A phenylalanine sits on a helix of the target, an archaeal Roadblock/LC7 domain-containing protein, beside a strand rich in leucine and isoleucine. Together, helix and strand form the site for an 85-residue minibinder.

Target: MGAFFTSYTLIKNPSLLIELTNRIYDFIIFHRSGILLYSYNFETGEETDESLIKGSILIGINHILSNFIDKKDQLNLIKMKNRQIILEYDTNHGYALLLTVNHKNSFIDNAVTSFMKKFTSLNKEKLKKLSGLIDISEFRNAKGILSEFFEPFIIKN

Starting binder: MKIISSKEYKKYLKKLVKSLLVFLIILYLLFDDDDIIVVILLPNSNKKYYVETIFEDDKIKVIVRDDDDRVFSETYDGNIKEYYN

In silico complex, binder last:
């Protein structure tokens, strides 16, 4: 019964099918100084995991070091066969958000926009002073913001 | 800043593509994907340009388009060792 209702609902609501098959993998916030501010692995639920970060940092840092954070032109999307990398920037506060997904969609776009607005609002003063001595734990409030706007994708205990 | 002529615009895009080559090779190696499209937004005009890279025969074919119009295309060495030094 549940399987039949679920299948019927998906046929009648194609946007729901996209949401249920949508995957988010890595969520990473980089500062222009090269400092990792926050990371979350949507597959494991782990925060700020250095092993996860190694591969993603290489891609993110190389992209950031090409000066997109401070430039007028912005690299916003990298499309590959089975992955898409979404990048969004807050140039006024010197950080970028990197998100890997299987399919970019309007829900993810809106969630990223909402996350960044609130992340900047809560961390504005800390972001202004990010040029040297940084306590990365200062950005743990990102998990609460992530849970608010990416709720369907968050791993629950 | 103003981009005044199509010649200066094209020169800028060529420089930008060259700065991305190592990054694109790394993406190819990490994800084993031989057709990578980078979307770049021009915030002042709300326009996009597309950098398509095709990895083939140890070479990188790069095609840059402004909407549907080809701005330029070039072929680069796909071996990452050519970019060390």
């Amino acid at each position: 019964m549940g399987a039949f209702f679920t299948s019927y609902t998906l046929i009648k609501n194609p946007s729901l099918l996209i949401e249920l098959t949508n995957r988010i993998y890595d969520f990473i916030i980089f500062h222009r100084s090269g400092i990792l501010l926050y990371s979350y692995n949507f597959e494991t639920g782990e925060e700020t995991d250095e092993s996860l970060i190694k591969g993603s940092i290489l891609i993110g840092i190389n992209h950031i070091l090409s000066n997109f954070i401070d430039k007028k032109d912005q690299l916003n999307l990298i499309k590959m066969k089975n992955r898409q990398i979404i990048l969004e920037y807050d140039t006024n506060h010197g950080y970028a958000l990197l998100l890997t997904v299987n399919h970019k969609n309007s829900f993810i776009d809106n969630a990223v926009t909402s996350f960044m607005k609130k992340f900047t609002s809560l961390n504005k003063e800390k972001l202004k002073k990010l040029s040297g001595l940084i306590d990365i734990s200062e950005f743990r409030n990102a998990k609460g913001i992530l849970s608010e706007f990416f709720e369907p994708f968050i791993i629950k205990n | 800043m103003k981009i005044i002529s199509s010649k200066e615009y094209k020169k800028y895009l060529k420089k930008l593509v060259k700065s991305l080559l190592v990054f694109l090779i790394i993406l190819y190696l990490l994800f084993d994907d031989d057709d990578i499209i980078v979307v770049i937004l021009l915030p002042n005009s709300n326009k996009k340009y597309y950098v398509e890279t095709i990895f083939e025969d140890d070479k990188i074919k790069v095609i840059v388009r402004d909407d549907d119009d080809r701005v330029f295309s070039e072929t680069y060495d796909g071996n990452i060792k050519e970019y060390y030094n």

That phenylalanine is target F68. The binder's first helix rests against it and against target H63 and I78, while the binder's first strand pairs with the target backbone between Q74 and K79. All structures here, and all gains, losses and ties, are computed rather than measured. Each candidate adds binder mutations to the template, meaning the best design so far.

## Candidate 1: L16M, D33F

With L16M and D33F in place, the binder is predicted to bind far worse, and the template stays. In the template, helix residue L16 touches target F68, and loop residue D33 lies against target M80 and K81, hydrogen-bonding to the K81 backbone. Phenylalanine cannot make that side-chain bond, but the variant has no reliable placement to confirm a cause.

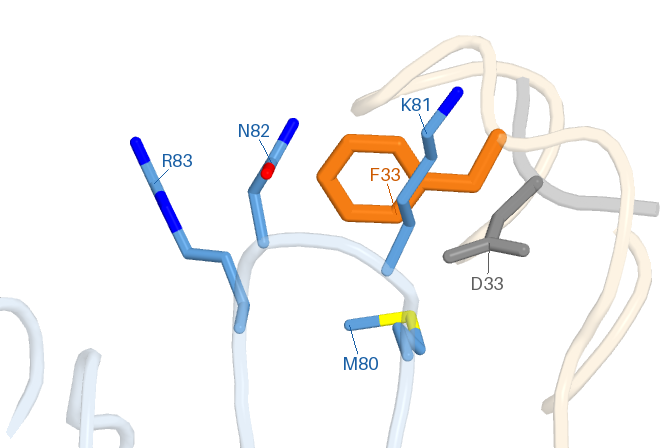
D33F near target M80, K81 and R83, with the old side chain gray, the new one orange and target residues blue. In every panel, a dashed line is a polar contact in that particular model; a bond that most other predictions lack is treated as absent in the text.

## Candidate 2: V38A, I40L

The V38A/I40L variant looks like a better binder in the prediction and becomes the template. On the strand, A38 largely gives up valine's contact with target L75 and I78, while L40 settles against target F68 and L75, which isoleucine only grazed. Binder helix residues F23, L27 and L30 gain target L75, I85 and I53, respectively. The pair may let the helix seat more closely, though neither mutation can take sole credit.

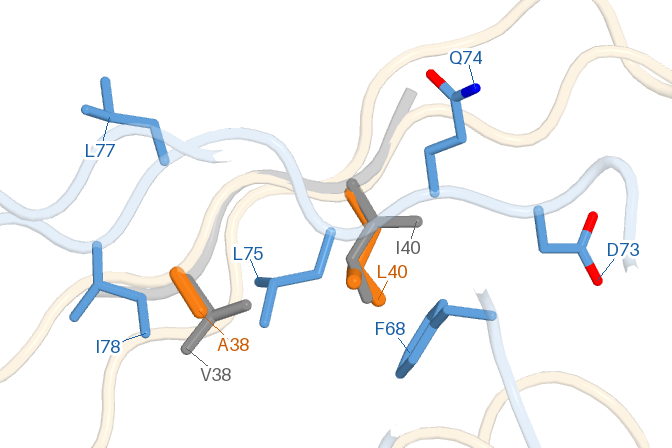
V38A and I40L among target F68, L75, L77 and I78.

## Candidate 3: L16S, F23Y, L24W

For the L16S/F23Y/L24W variant, predicted binding strength shrinks sharply, and the template stays. All are helix positions, and the resulting placement is uncertain. Tyrosine may force a hydroxyl among target G60, I64, L75 and I78, where F23 sits. Serine offers target F68 little surface, and tryptophan adds bulk where L24 skims target I78.

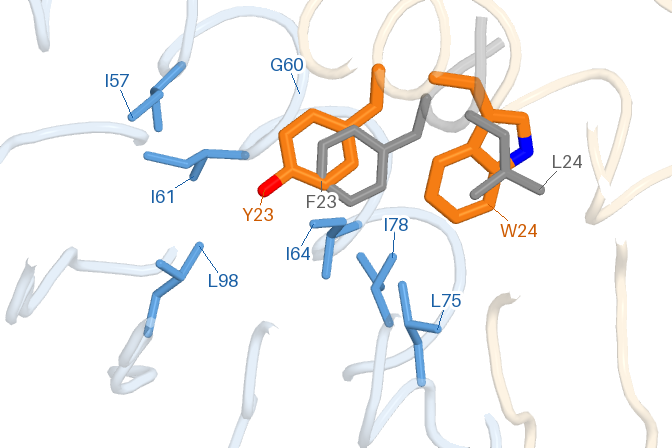
F23Y and L24W near target G60, I64, L75 and I78.

## Candidate 4: L16K, L41A

With L16K and L41A in place, predicted binding is about the same, so neither is kept. K16 trades contact with target F68 for a salt bridge to target D73 and a hydrogen bond to the target N67 backbone, which may compensate. A41 keeps the strand's bond to target Q74, which uses only backbone atoms.

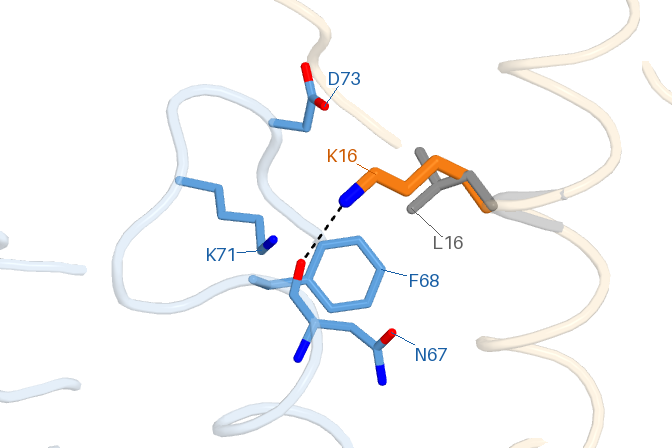
L16K with target N67, F68 and D73.

## Candidate 5: L27F, D33E, L40Q

The L27F/D33E/L40Q variant looks like a far worse binder in the prediction and is dropped. No dependable complex emerges. Glutamine puts a polar amide where L40 meets target F68 and L75, and phenylalanine may crowd L27's place against target I78 and I85. E33 preserves the loop's charge.

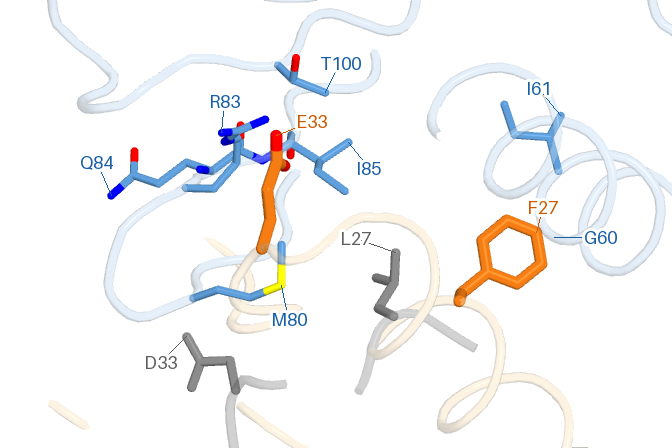
D33E and L27F, laid onto the earlier design's pose, near target M80, R83 and I85.

## Candidate 6: L16D, L27Q, V39M

For the L16D/L27Q/V39M variant, computed binding strength falls steeply, and the template stays. With the docking unresolved, causes are guesses. D16 could repel target D73, and Q27 brings polarity to target I78 and I85. M39 lengthens the strand side chain that lay against target L77.

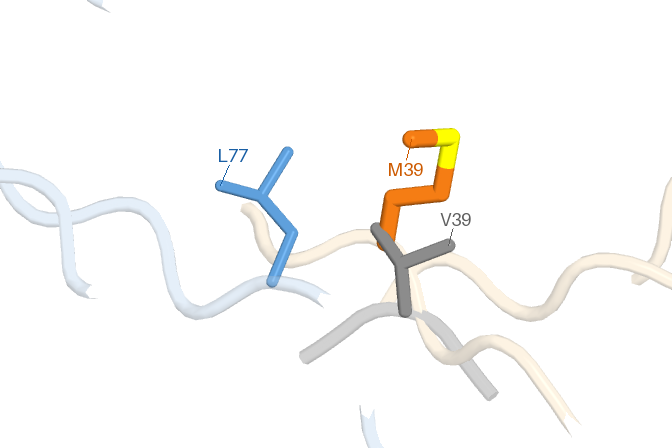
V39M, laid onto the earlier design's pose, beside target L77.

## Candidate 7: F23H, L24I, L30W

With F23H, L24I and L30W in place, the binder is expected to bind far worse and is set aside. Its position on the target is unclear. Histidine makes F23's hydrophobic contact more polar, and tryptophan may be too large where L30 meets target I53 and S56. L24I is a milder change at the helix's margin.

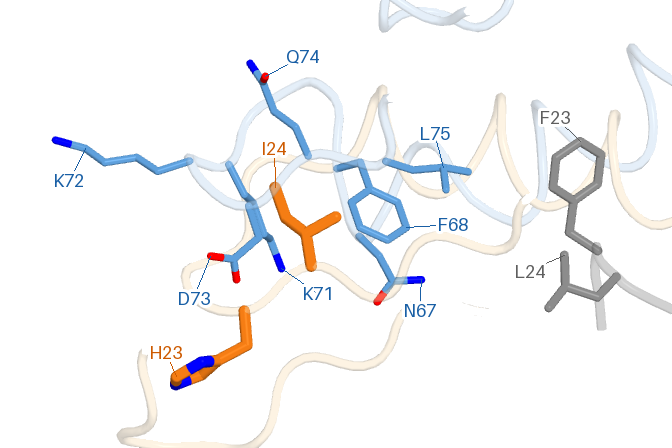
F23H and L24I, laid onto the earlier design's pose, with target N67, F68 and L75.

## Candidate 8: L20M, L40Y

The L20M/L40Y variant looks far weaker in the prediction, with no trustworthy pose, and is discarded. In the template, helix L20 and strand L40 both touch target L75, and L40 also meets target F68. A tyrosine ring may not fit this shared space, though methionine could contribute too.

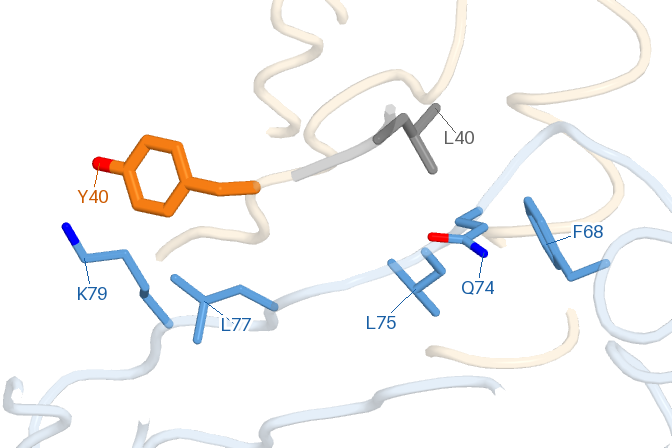
L40Y, laid onto the earlier design's pose, near target F68, Q74 and L75.

## Candidate 9: D33A, A38K, L41Y

For the D33A/A38K/L41Y variant, predicted binding strength drops greatly, and the template stays. No firm placement is found. Lysine may bury a charge beside target L75, L77 and I78, while A33 cannot supply the side-chain bond to target K81. Position 41 pairs through its backbone, making tyrosine's effect hard to judge.

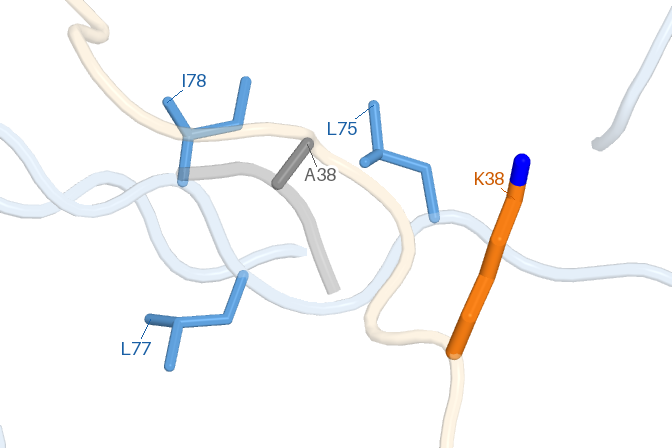
A38K, laid onto the earlier design's pose, beside target L75, L77 and I78.

## Candidate 10: F23H, I36D

With F23H and I36D in place, modelled binding is far worse, and both are dropped. The variant does not dock convincingly. Histidine again replaces the helix's central phenylalanine, and aspartate puts a charge where strand residue I36 covers target M80. Either could spoil a hydrophobic contact.

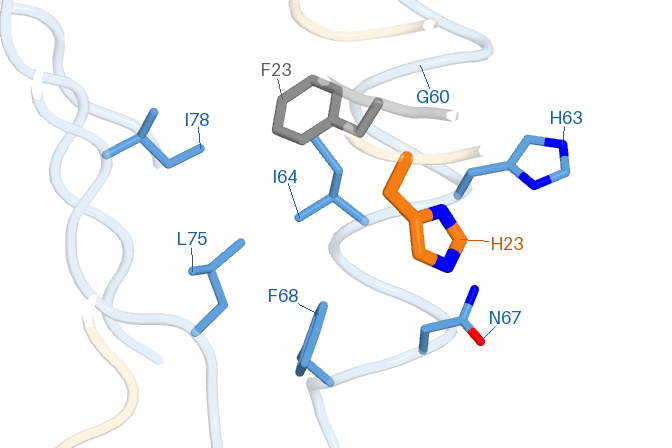
F23H among target G60, I64, L75 and I78.

## Candidate 11: L24N, F31Y

The L24N/F31Y variant is predicted to be a much poorer binder than the template, which stays. Its pose is in doubt. Tyrosine adds a hydroxyl where F31 meets target I53, M80 and R83. L24 hardly reaches the target, so asparagine might instead unsettle the binder's own helix.

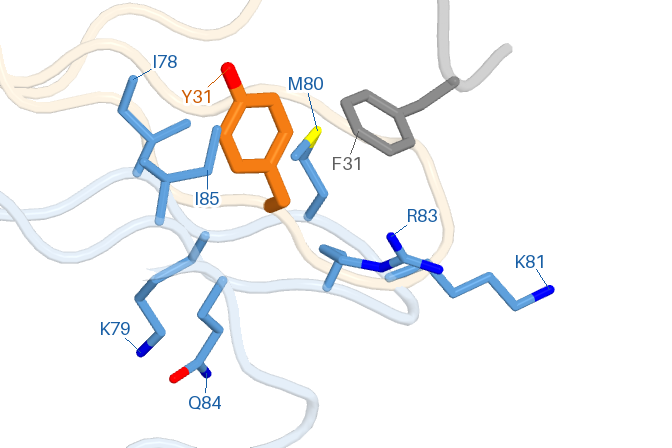
F31Y, laid onto the earlier design's pose, near target M80, R83 and I85.

## Candidate 12: L20N, L24T, L27M

For the L20N/L24T/L27M variant, expected binding strength shrinks severely, and none is kept. These helix leucines face target L75, I78 and I85, with L24 only loosely involved. Asparagine and threonine reduce hydrophobic surface and suit helices less well, but without a credible complex their effects cannot be separated from methionine's.

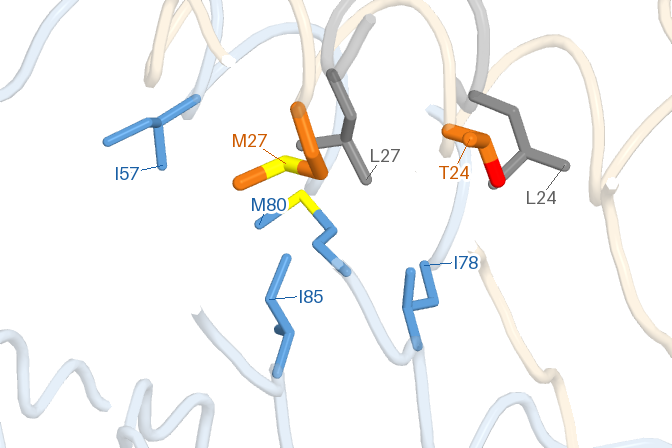
L27M and L24T near target I78, M80 and I85.

## Candidate 13: F23L, D33E

With F23L and D33E in place, predicted binding holds about level, and the template stays. L23 keeps target G60, I64 and I78 but loses L75, while E33 reproduces aspartate's contacts. Binder S19 loses its hydrogen bond to target N67, and binder L30 leaves target I53. Hydrophobicity may matter more than aromaticity at position 23.

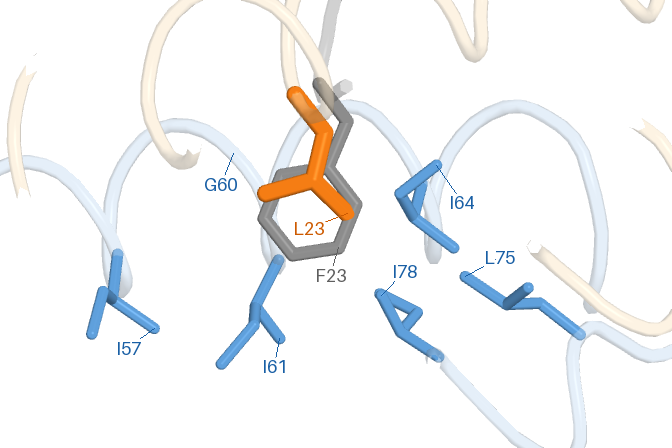
F23L among target G60, I64, L75 and I78.

## Candidate 14: S19R, F31M, A38I

The S19R/F31M/A38I variant looks far worse in the prediction and is rejected. On the helix, R19 loses serine's hydrogen bond to target N67, and M31 keeps target M80 but loses I53 and R83. I38 gains target L75 and I78, yet binder L20 and F23 both lose L75. The larger strand residue may be displacing the helix.

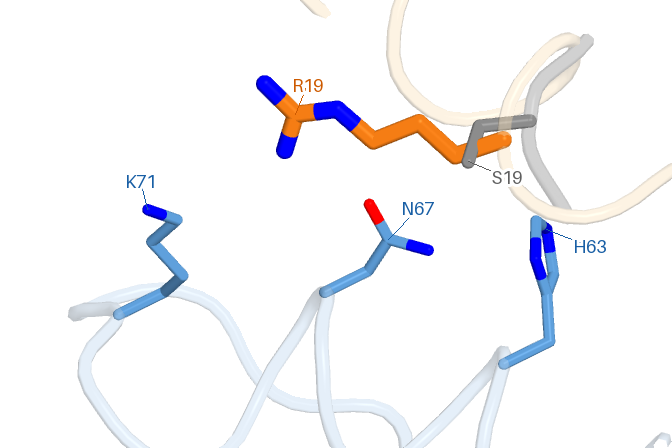
S19R near target H63, N67 and K71.

## Candidate 15: Y12W, V39E

For the Y12W/V39E variant, predicted binding strength shrinks, so the template stays. On the helix, W12 still touches target D73 but lacks tyrosine's hydrogen bond. On the strand, E39 gains a salt bridge to target K79 and loses the backbone bond to target N76. The new charge pair apparently does not cover the losses.

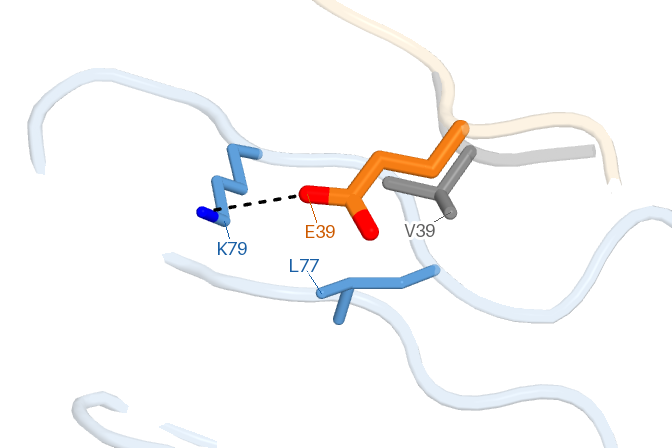
V39E beside target L77 and K79.

## Candidate 16: V22P, P43G, D67E

With V22P, P43G and D67E in place, the binder is predicted to bind better and becomes the template. Loop residue P43 only leaned on target K72, whereas G43 forms backbone hydrogen bonds with target K72 and D73. Glycine has the amide hydrogen that proline lacks, plausibly extending the strand pairing, though its effect is not isolated.

On the helix, P22 gives up target H63, which F23 picks up while losing target I64. The binder's S19 hydrogen bond to target N67 and L30 contact with target I53 also go. Binder E67, in a loop, makes no lasting target contact.

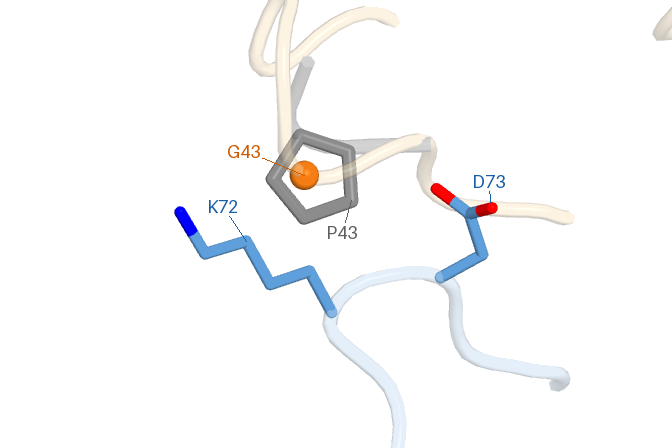
P43G beside target K72 and D73.

## Candidate 17: L20Y, V39L, L42V

The L20Y/V39L/L42V variant looks neither better nor worse in the prediction, and the template stays. Y20 keeps target F68 and L75, L39 keeps the strand pairing and target L77, and the shorter V42 only brushes target D73. Elsewhere, gains such as binder F23 reaching target I64 may offset losses such as G43's bond to target K72.

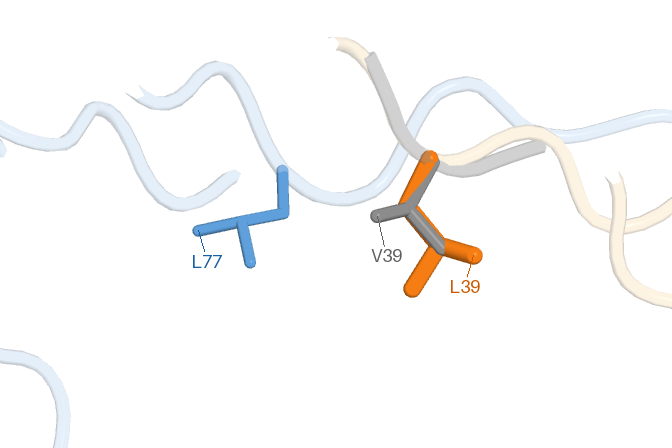
V39L beside target L77.

## Candidate 18: I37L, L40V

For the I37L/L40V variant, computed binding strength falls sharply, and the template stays. On the strand, L37 retains its backbone bond to target K79 and adds side-chain contact. V40 loses target F68 and only grazes L75, while binder L16 also loses F68 and Y12 loosens against target D73. Valine's shorter reach is the likelier cause.

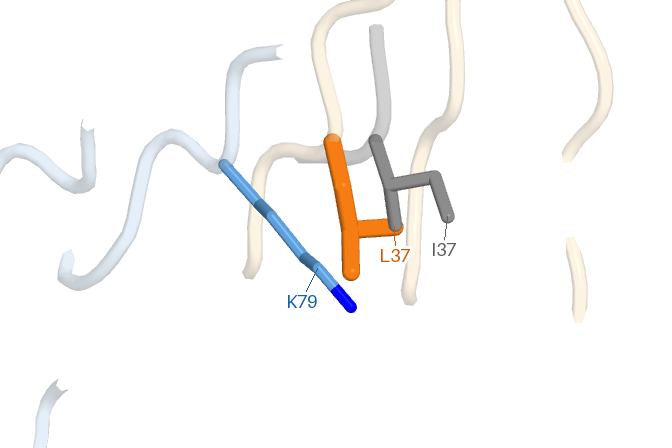
I37L beside target K79.

## What this target wants

The best predicted design is candidate 16, which carries V22P, V38A, I40L, P43G and D67E and has a confidently modelled interface.

Final binder: MKIISSKEYKKYLKKLVKSLLPFLIILYLLFDDDDIIAVLLLGNSNKKYYVETIFEDDKIKVIVRDEDDRVFSETYDGNIKEYYN

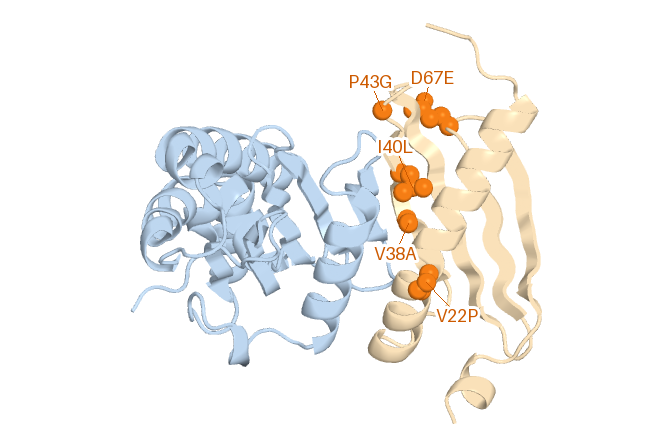
The final complex, with the target pale blue, the binder pale orange and side chains that differ from the start as orange spheres.

The predictions favor a binder strand that pairs with the target backbone from K72 to K79, through positions 37, 39, 41 and a glycine at 43. They also favor a small residue at 38 together with leucine at 40, reaching target F68 and L75.

On the binder helix, they favor hydrophobic side chains at 20, 23, 27 and 31, covering target F68, L75, I78, I85 and M80, with I36 also on M80. At the edges, Y12 hydrogen-bonds to target D73 and an acidic residue at 33 to the target K81 backbone. Lysine at 16, tyrosine at 20 and leucine at 23 appear tolerated.

The predictions disfavor polar replacements at 23, 27 and 36, large residues at 38, and glutamine, tyrosine or valine at 40. Because mutations always come in groups, each of these preferences remains an inference.